A minibinder on the strands and loops of a clostridial DUF4489 protein

The chemical problem at this site is that it asks for two kinds of side chain at once. The target, a DUF4489 domain-containing protein from Clostridium, offers a greasy surface on its strands, with I70, P72, I87, I88, L94 and W114, and more of the same on its loops, with P99, L148, L150 and P151. Set among these are charged residues: R90, D92 and E96 on strands, and D67 on a loop. A binder has to cover the first group without leaving the second unanswered. Everything below, structures and rankings alike, comes from computation; no change in binding has been tested by experiment.

Target sequence: MPQNLVLRTGSTNLTNVSKIVTTPILLTGTAASTAILQTIPITLNNINSSVLLTGTITFTIQDTVADNTIGPLSLQILRSVNGVNTIIYRSDFLYELIPYLTNLNMSYQFGFQWIDNPSSSLCPDPCLNSTDTCVNSPINYTFQIATLGLPNTTQSAGLVAQDYYSLTLVEISK

Starting binder, 63 residues: MTEEEAIRWFRERVREQREEWERLRREGKLAPDLPPYDEEAMLRKFENFVRRLYRRIRERRRQ

This is the structural model for those sequences.
Amino acid sequence: MPQNLVLRTGSTNLTNVSKIVTTPILLTGTAASTAILQTIPITLNNINSSVLLTGTITFTIQDTVADNTIGPLSLQILRSVNGVNTIIYRSDFLYELIPYLTNLNMSYQFGFQWIDNPSSSLCPDPCLNSTDTCVNSPINYTFQIATLGLPNTTQSAGLVAQDYYSLTLVEISK
Amino acid sequence: MTEEEAIRWFRERVREQREEWERLRREGKLAPDLPPYDEEAMLRKFENFVRRLYRRIRERRRQ
Repeated sequence: MPQNLVLRTGSTNLTNVSKIVTTPILLTGTAASTAILQTIPITLNNINSSVLLTGTITFTIQDTVADNTIGPLSLQILRSVNGVNTIIYRSDFLYELIPYLTNLNMSYQFGFQWIDNPSSSLCPDPCLNSTDTCVNSPINYTFQIATLGLPNTTQSAGLVAQDYYSLTLVEISK
Repeated sequence: MTEEEAIRWFRERVREQREEWERLRREGKLAPDLPPYDEEAMLRKFENFVRRLYRRIRERRRQ
């Protein structure tokens, strides 16, 4: 055998959305809330493929009082197929603050990598040997930030001007 | 907010997060391959954060 190289020919099903924020995307208040960053559609070349989701998101926490306790935040990724939403990724995290300052303004960077298997939403019939039961519908992946409530009304968390995100979806054939 | 009040506040948030995860799972809104919510790990993270924060505050007040 002359070579054992495995080459993928043809087009790669890859989408990237990268944005530098100009209009803030903020969570505020002591009640649960979410804010959408981006929705990215993809239609798979192969219905049984996985989707690699990867990206970087920067965000900023602001607080105007001297009691700078930080509430938990999450990144959520939702898969939507035919109007049915499923959370396929959720990372809950906490940020450590520098001691009590008035006018807290801290920037952070979060990276993620996750593999989603959407076939259960595309092929809900457990018998996957029939193409009549599988519909290769477009998939929407929504990236959002969420909180169950910030600790006080003077705190905000999210993306302000000059924050950015870069989000990539790649189809991985089985 | 005192150190004890902050710890209590974070414990309540972690309980609410676990309850939300359990509800979403019962409703079929979570992908089945997501791990269960690790409440103990989250409590450790939040309490350690709060204790470190309040230790730093006390040290700055002494100086």

The starting binder lays two helices and the loop between them on this surface. On helix 1, W9 covers P72, L150 and P151, F10 covers I70, and E20 forms a salt bridge with R90. In the loop, K29 and A31 pair backbone to backbone with the target's I87, while L34 sits against I87, I88 and W114. Helix 2 brings F46 and F49 to L94, and R56 to E96 as a salt bridge. This binder is the first template, and each design is compared with the template of its moment.

The first design carries A6M on helix 1 and F49A on helix 2. Assuming the binder acquires both, the complex with the target is predicted to be more stable. A6 only grazes the target's T69, whereas M6 lightly touches N68, T69 and I70. F49 lies on L94 and E96, and A49 keeps only L94. The binder's E20 also loses its salt bridge with R90, so the gain is not a matter of adding contacts everywhere. The longer, greasy M6 may help beside I70, but the pair does not show which replacement matters. Both are carried forward in the new template.

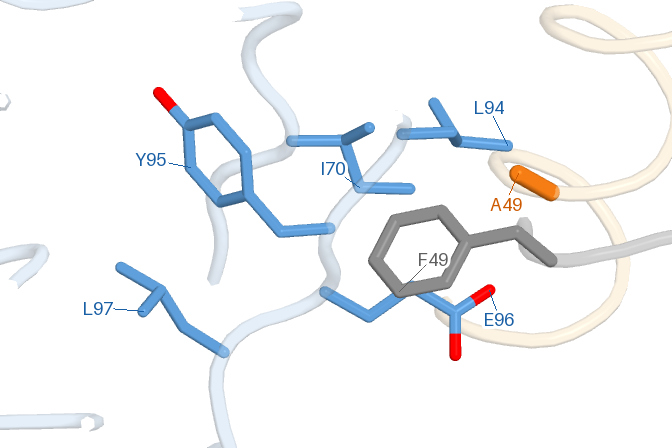
Close-up of F49A, with the old side chain gray, the new one orange and the target's I70, L94, Y95, E96 and L97 blue. The close-ups each come from a single predicted structure, whose polar contacts are dashed; some don't hold up in repeat predictions, and the text doesn't count them.

Next come W21E on helix 1 and M42R on helix 2. The computed outcome of W21E with M42R for engagement of the target is a loss. W21 rests its broad aromatic ring on I87 and R90. E21 forms a salt bridge with R90 but gives up I87. R42 likewise pairs with the target's D92, yet it also brings a positive charge close to R90. A plausible reading is that the new charge pairs do not repay the lost greasy contact and the new repulsion. The template stays as it was.

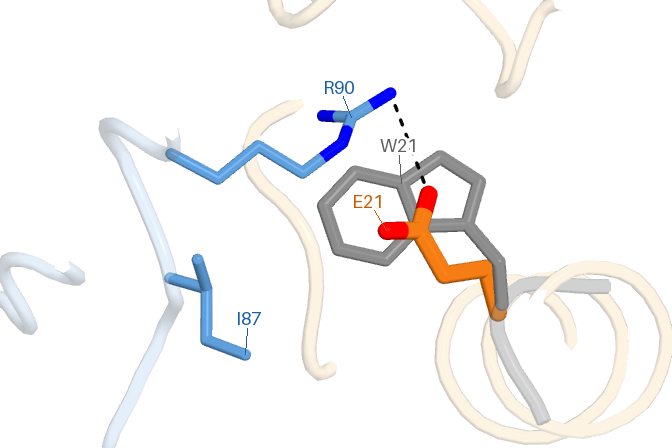
Close-up of W21E beside the target's I87 and R90.

V14W on helix 1 and F46V on helix 2 are worth a look together, because the prediction is that they leave binding to the target about where it was. V14 barely meets L148, while W14 covers both P72 and L148. F46 covers P72, L94 and L148, and the smaller V46 holds only L94. The surface gained at one position may simply offset the surface lost at the other. Neither replacement is kept.

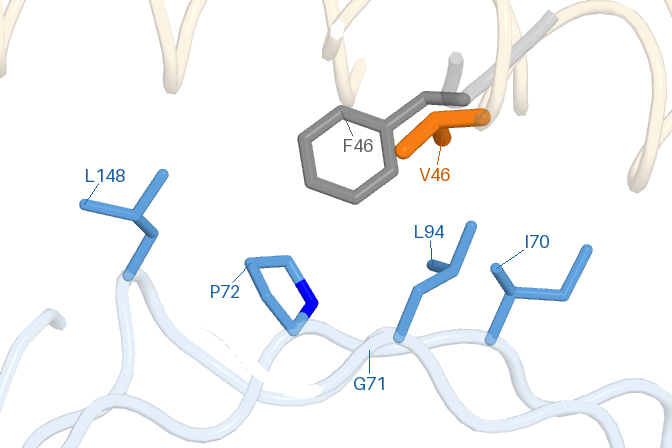
Close-up of F46V beside the target's I70, G71, P72, L94 and L148.

The following design has M6F and L24Q, both on helix 1. In this variant, the bond with the target is predicted to be weaker than in the template. F6 packs against I70 and P151, which is more than M6 manages with its light touches on N68, T69 and I70. Q24, like L24 before it, only brushes I87. The listed contacts therefore do not explain the loss; one possibility is that a polar side chain suits the neighborhood of I87 less well than a greasy one. The template keeps M6 and L24.

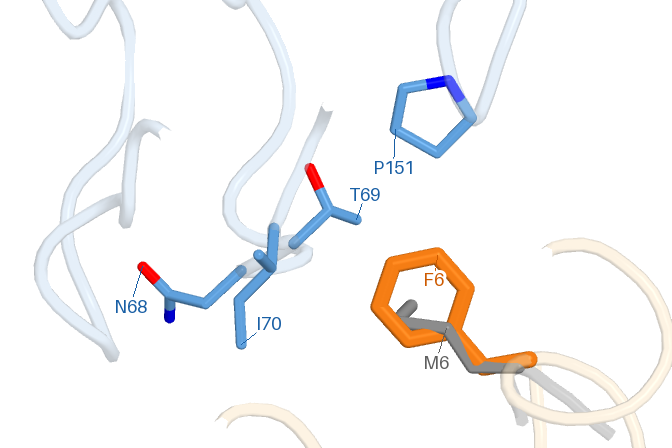
Close-up of M6F beside the target's N68, T69, I70 and P151.

Y54D and R56N both fall on helix 2. Introduced into the template, they produce a predicted loss in binding to the target. Y54 has a slight contact with N68 and R56 a slight one with L97, and neither D54 nor N56 holds any steady contact. Both new side chains are shorter, which may be why those touches vanish. R56 also gives up a positive charge in a region that includes the target's E96. The two are not separated here, and the template is unchanged.

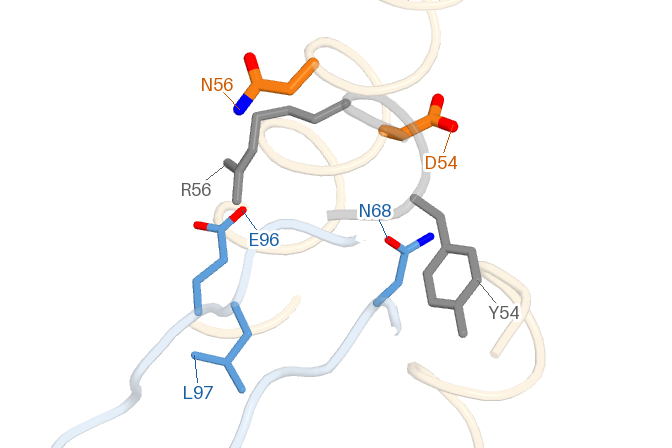
Close-up of R56N and Y54D beside the target's N68, E96 and L97.

Now Q17Y on helix 1 with R60Q on helix 2. The predicted call is that the pair reduces binding. Y17 looks well placed: it keeps the packing of Q17 on R90 and L148 and adds hydrogen bonds to Q76 and R90. At the other end, the side chain of R60 hydrogen-bonds to the backbone of P99, and Q60 loses that bond, only grazing Y100. The lost anchor at P99 may outweigh what Y17 gains, though the pair cannot prove it. Neither goes forward.

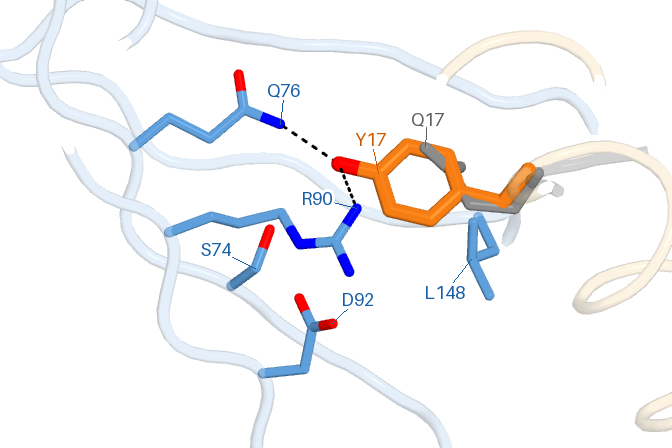
Close-up of Q17Y beside the target's S74, Q76, R90, D92 and L148.

The next design combines A31L in the loop with K45N on helix 2. Assuming the binder acquires both, the complex with the target is predicted to be much less stable. L31 keeps the backbone pairing with I87 and the packing on I88, so its own contacts give no warning. N45 is shorter than K45 and retains only a trace of the contact with L94. A bulkier side chain at 31 may be poorly tolerated where this loop meets the strand, but the contacts alone do not account for so large a drop. The template keeps A31 and K45.

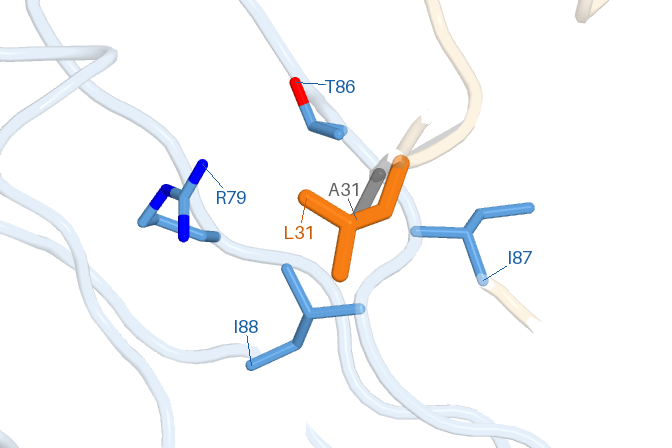
Close-up of A31L beside the target's R79, T86, I87 and I88.

L30D is in the same loop, and R61M is on helix 2. The computed outcome of the two for engagement of the target is a large loss. L30 packs on I87, whereas D30 barely touches T86 and I87. R61 has a salt bridge with D67, and M61 has no steady contact at all. A charged side chain beside the greasy I87 is a likely part of the trouble, with the lost charge pair at D67 possibly adding to it. The template stands.

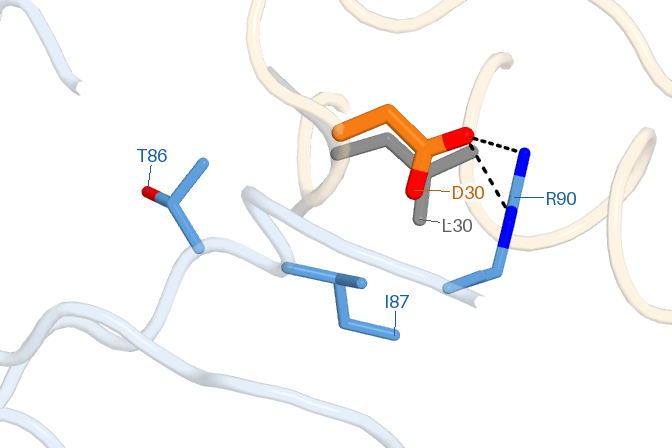
Close-up of L30D beside the target's T86, I87 and R90.

F10V on helix 1 and A49M on helix 2 are worth a look, because together they are predicted to impair binding to the target. F10 spreads over I70, G71 and P72; V10 is left with a faint touch on L94. M49 still packs on L94, as A49 does. The binder's W9 also loses G149 and L150. The likeliest reason is that valine is too small to replace the phenylalanine's coverage, although A49M is not cleared of blame. Both are dropped.

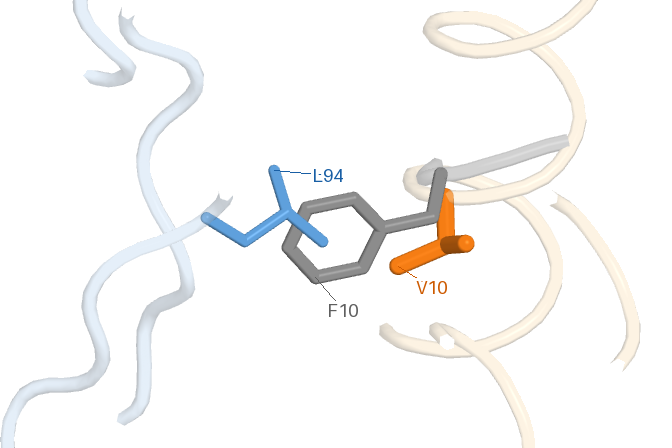
Close-up of F10V near the target's L94, with the old binder laid onto the new pose.

V14Y on helix 1 is paired with R61E on helix 2. In this variant, the bond with the target is predicted to be about as strong as in the template. Y14 packs properly on L148, which V14 hardly reaches. E61 has the wrong charge for D67 and loses the salt bridge that R61 makes. A modest gain and a modest loss may cancel, much as they may have done with W14. The template does not change.

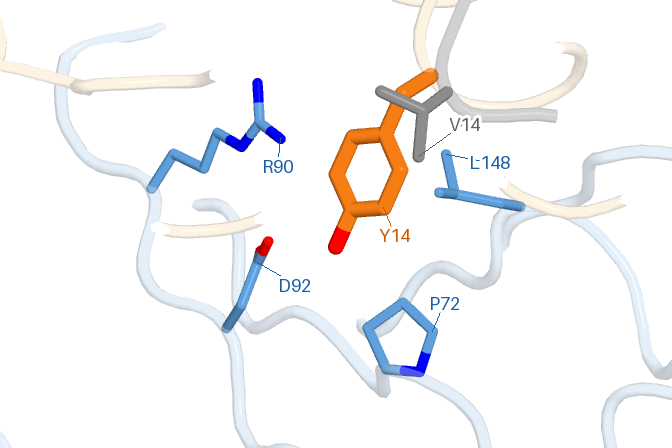
Close-up of V14Y beside the target's P72, R90, D92 and L148.

A31L returns, this time with V50F on helix 2. Introduced into the template, the pair produces a large predicted loss in binding to the target. In the template, A31 pairs with I87 through its backbone and packs on I88, while V50 just reaches I70. With both replacements, the model finds no placement that can be trusted, so the new contacts cannot be read. Added bulk at 31 is again a reasonable suspect, but F50 is larger too. A31 and V50 remain.

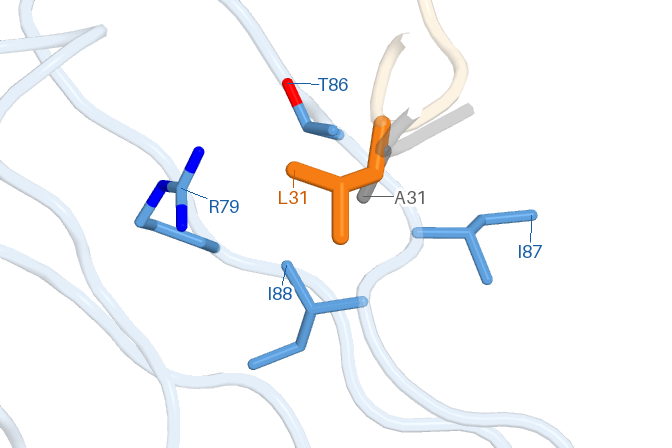
Close-up of A31L beside the target's R79, T86, I87 and I88.

Two loop residues change together in the next design, A31H and L34H. The predicted call is that they sharply reduce binding. L34 packs on I87 and I88, next to A31 with its backbone pairing, and here too the modelled complex is too uncertain to say what H31 or H34 touches. Histidine is larger than alanine and more polar than leucine, so it may suit neither place on this greasy strand. The template is kept.

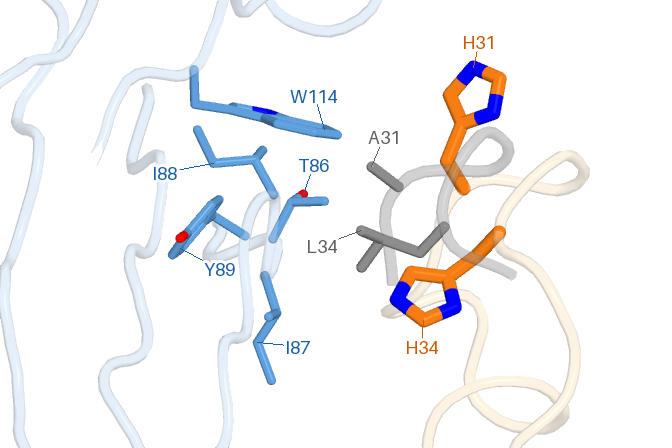
Close-up of A31H and L34H near the target's T86, I87, I88, Y89 and W114, with the variant laid onto the earlier design's pose.

W9F and Q17E both lie on helix 1. Assuming the binder acquires them, the complex with the target is predicted to be more stable. F9 keeps the packing of W9 on G149, L150 and P151 and adds T30. E17 keeps L148 and gains a salt bridge with R90, where Q17 had only packing. An opposite charge facing R90 is a sensible reason for some of the gain, and F9 gives up nothing greasy, but the pair leaves their shares unknown. Both replacements enter the new template.

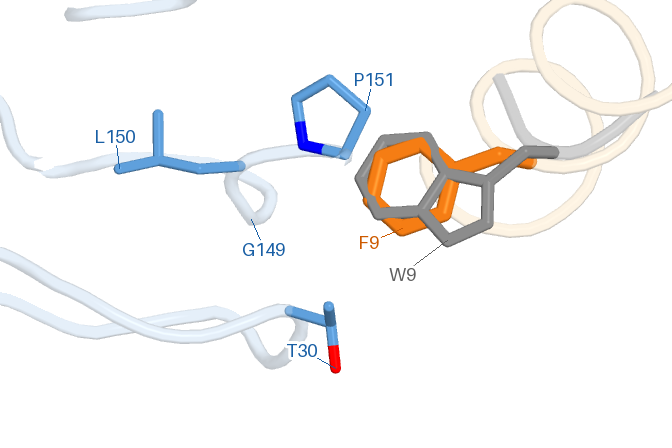
Close-up of W9F beside the target's T30, G149, L150 and P151.

Against that template comes R13Q on helix 1 with A31Y in the loop. The computed outcome for engagement of the target is a large loss. R13 packs on L148, and A31 has its usual backbone pairing with I87 and its packing on I88. The model offers no dependable pose for the variant, so what Q13 and Y31 do is unknown. Tyrosine is another large side chain at 31, which fits the suspicion about bulk there, while the loss of R13 may also count. The template holds.

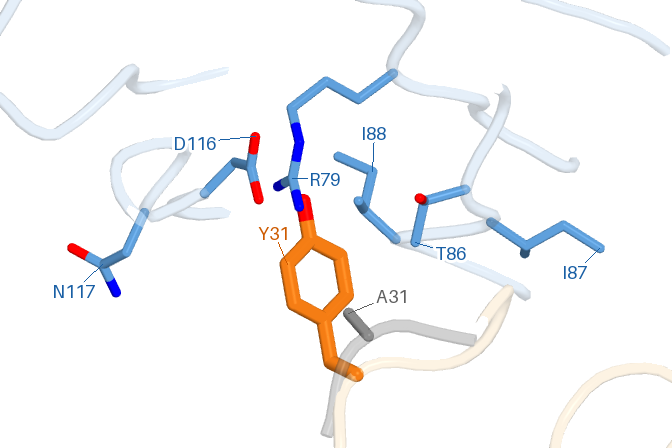
Close-up of A31Y near the target's R79, T86, I87, I88, D116 and N117, with the variant laid onto the earlier design's pose.

F9Y and W21E, both on helix 1, are worth a look, because they are predicted to impair binding to the target severely. F9 packs on T30, G149, L150 and P151. Y9 hydrogen-bonds to the backbone of G149 but packs only on P151. E21 barely touches R90, where W21 packs against it. The added hydroxyl puts a polar group into a mostly greasy pocket, and one hydrogen bond may not pay for that; the loss of the tryptophan ring may hurt as well. Neither is adopted.

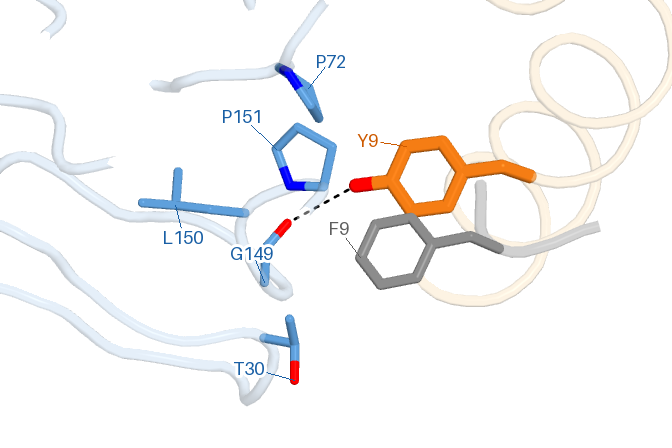
Close-up of F9Y beside the target's T30, P72, G149, L150 and P151.

F9Y appears again, now with E17K on the same helix. In this variant, the bond with the target is predicted to be far weaker than in the template. Y9 hydrogen-bonds to the backbone of G149 and L150 and packs on P151, yet loses its packing on T30. E17 has a salt bridge with R90; K17 packs on R90 and L148 but sets one positive charge near another. That repulsion is a likely contributor, alongside the polar group at 9. The template retains F9 and E17.

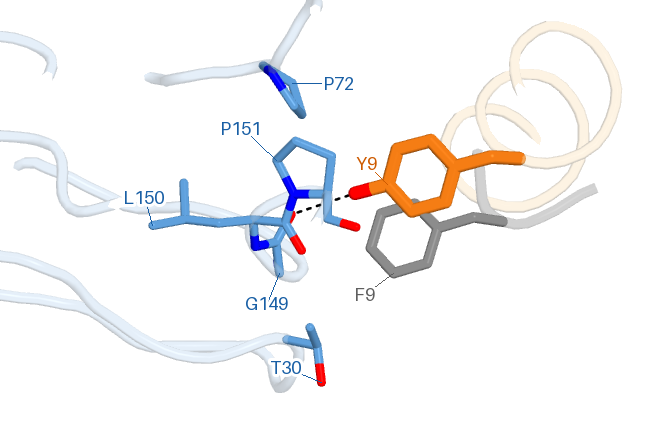
Close-up of F9Y beside the target's T30, P72, G149, L150 and P151.

V14T on helix 1 comes with L30V in the loop. Introduced into the template, the two produce a predicted gain in binding to the target. Their own contacts hardly advertise it: T14 grazes L148 just as V14 does, and V30 only touches T86 and I87, where L30 packs on I87. The gains are at neighbors, with W21 now reaching I87 and L34 reaching Y89 and W114. A smaller side chain at 30 that is still greasy may favor this arrangement, but T14 could contribute too. Both replacements are carried forward.

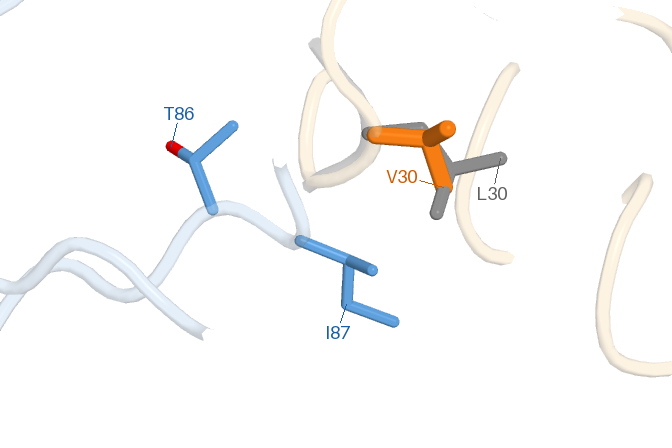
Close-up of L30V beside the target's T86 and I87.

This last design is the overall best, and it is predicted to bind far better than the starting binder. It differs from the start by A6M, W9F, V14T, Q17E, L30V and F49A.

Final binder: MTEEEMIRFFRERTREEREEWERLRREGKVAPDLPPYDEEAMLRKFENAVRRLYRRIRERRRQ

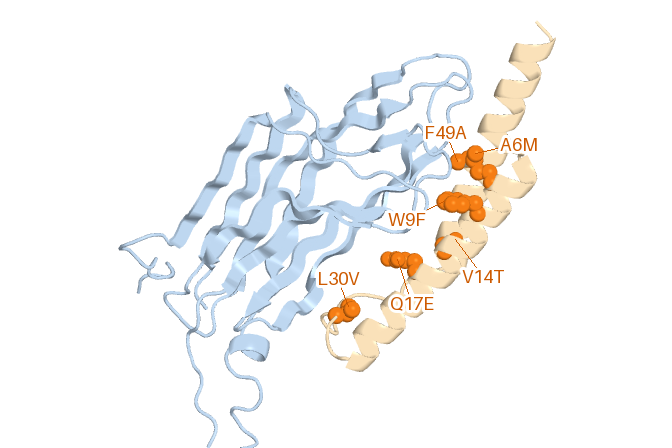
The whole final complex, with the target pale blue, the binder pale orange and the side chains that differ from the start shown as orange spheres.

What this target wants, as far as the predictions go, is a greasy helix 1, a slim loop and a few well-matched charges. They favor a purely hydrophobic aromatic at 9, against T30, G149, L150 and P151; phenylalanine does well there, and tyrosine sits in two badly ranked designs, though never alone. They favor keeping F10 over I70, P72 and P151, and W21 over I87 and R90, since glutamate at 21 appears only in losing pairs. Methionine at 6 is in the better company than phenylalanine, for reasons the contacts do not reveal.

In the loop, A31 is the position to leave alone. Leucine, histidine and tyrosine all come with large predicted losses, and leucine does so with two different partners. Its neighbor at 30 should stay greasy, with valine favored and aspartate to be avoided, and L34 is best kept as a greasy contact for I87, I88, Y89 and W114.

For charge, the predictions favor a negative side chain at 17 facing R90, and they speak against a positive one there. On helix 2, R60 is worth keeping for its salt bridge with D67 and its hydrogen bond to the backbone of P99, and R52 for its salt bridge with E96. F46 covers P72, L94 and L148, and alanine suffices at 49. Position 14 looks forgiving: tryptophan and tyrosine pack more on L148 without a net gain, and threonine is part of the best design. Because the replacements came in pairs, most of these lessons are shared between two positions, and single replacements would be the way to divide them.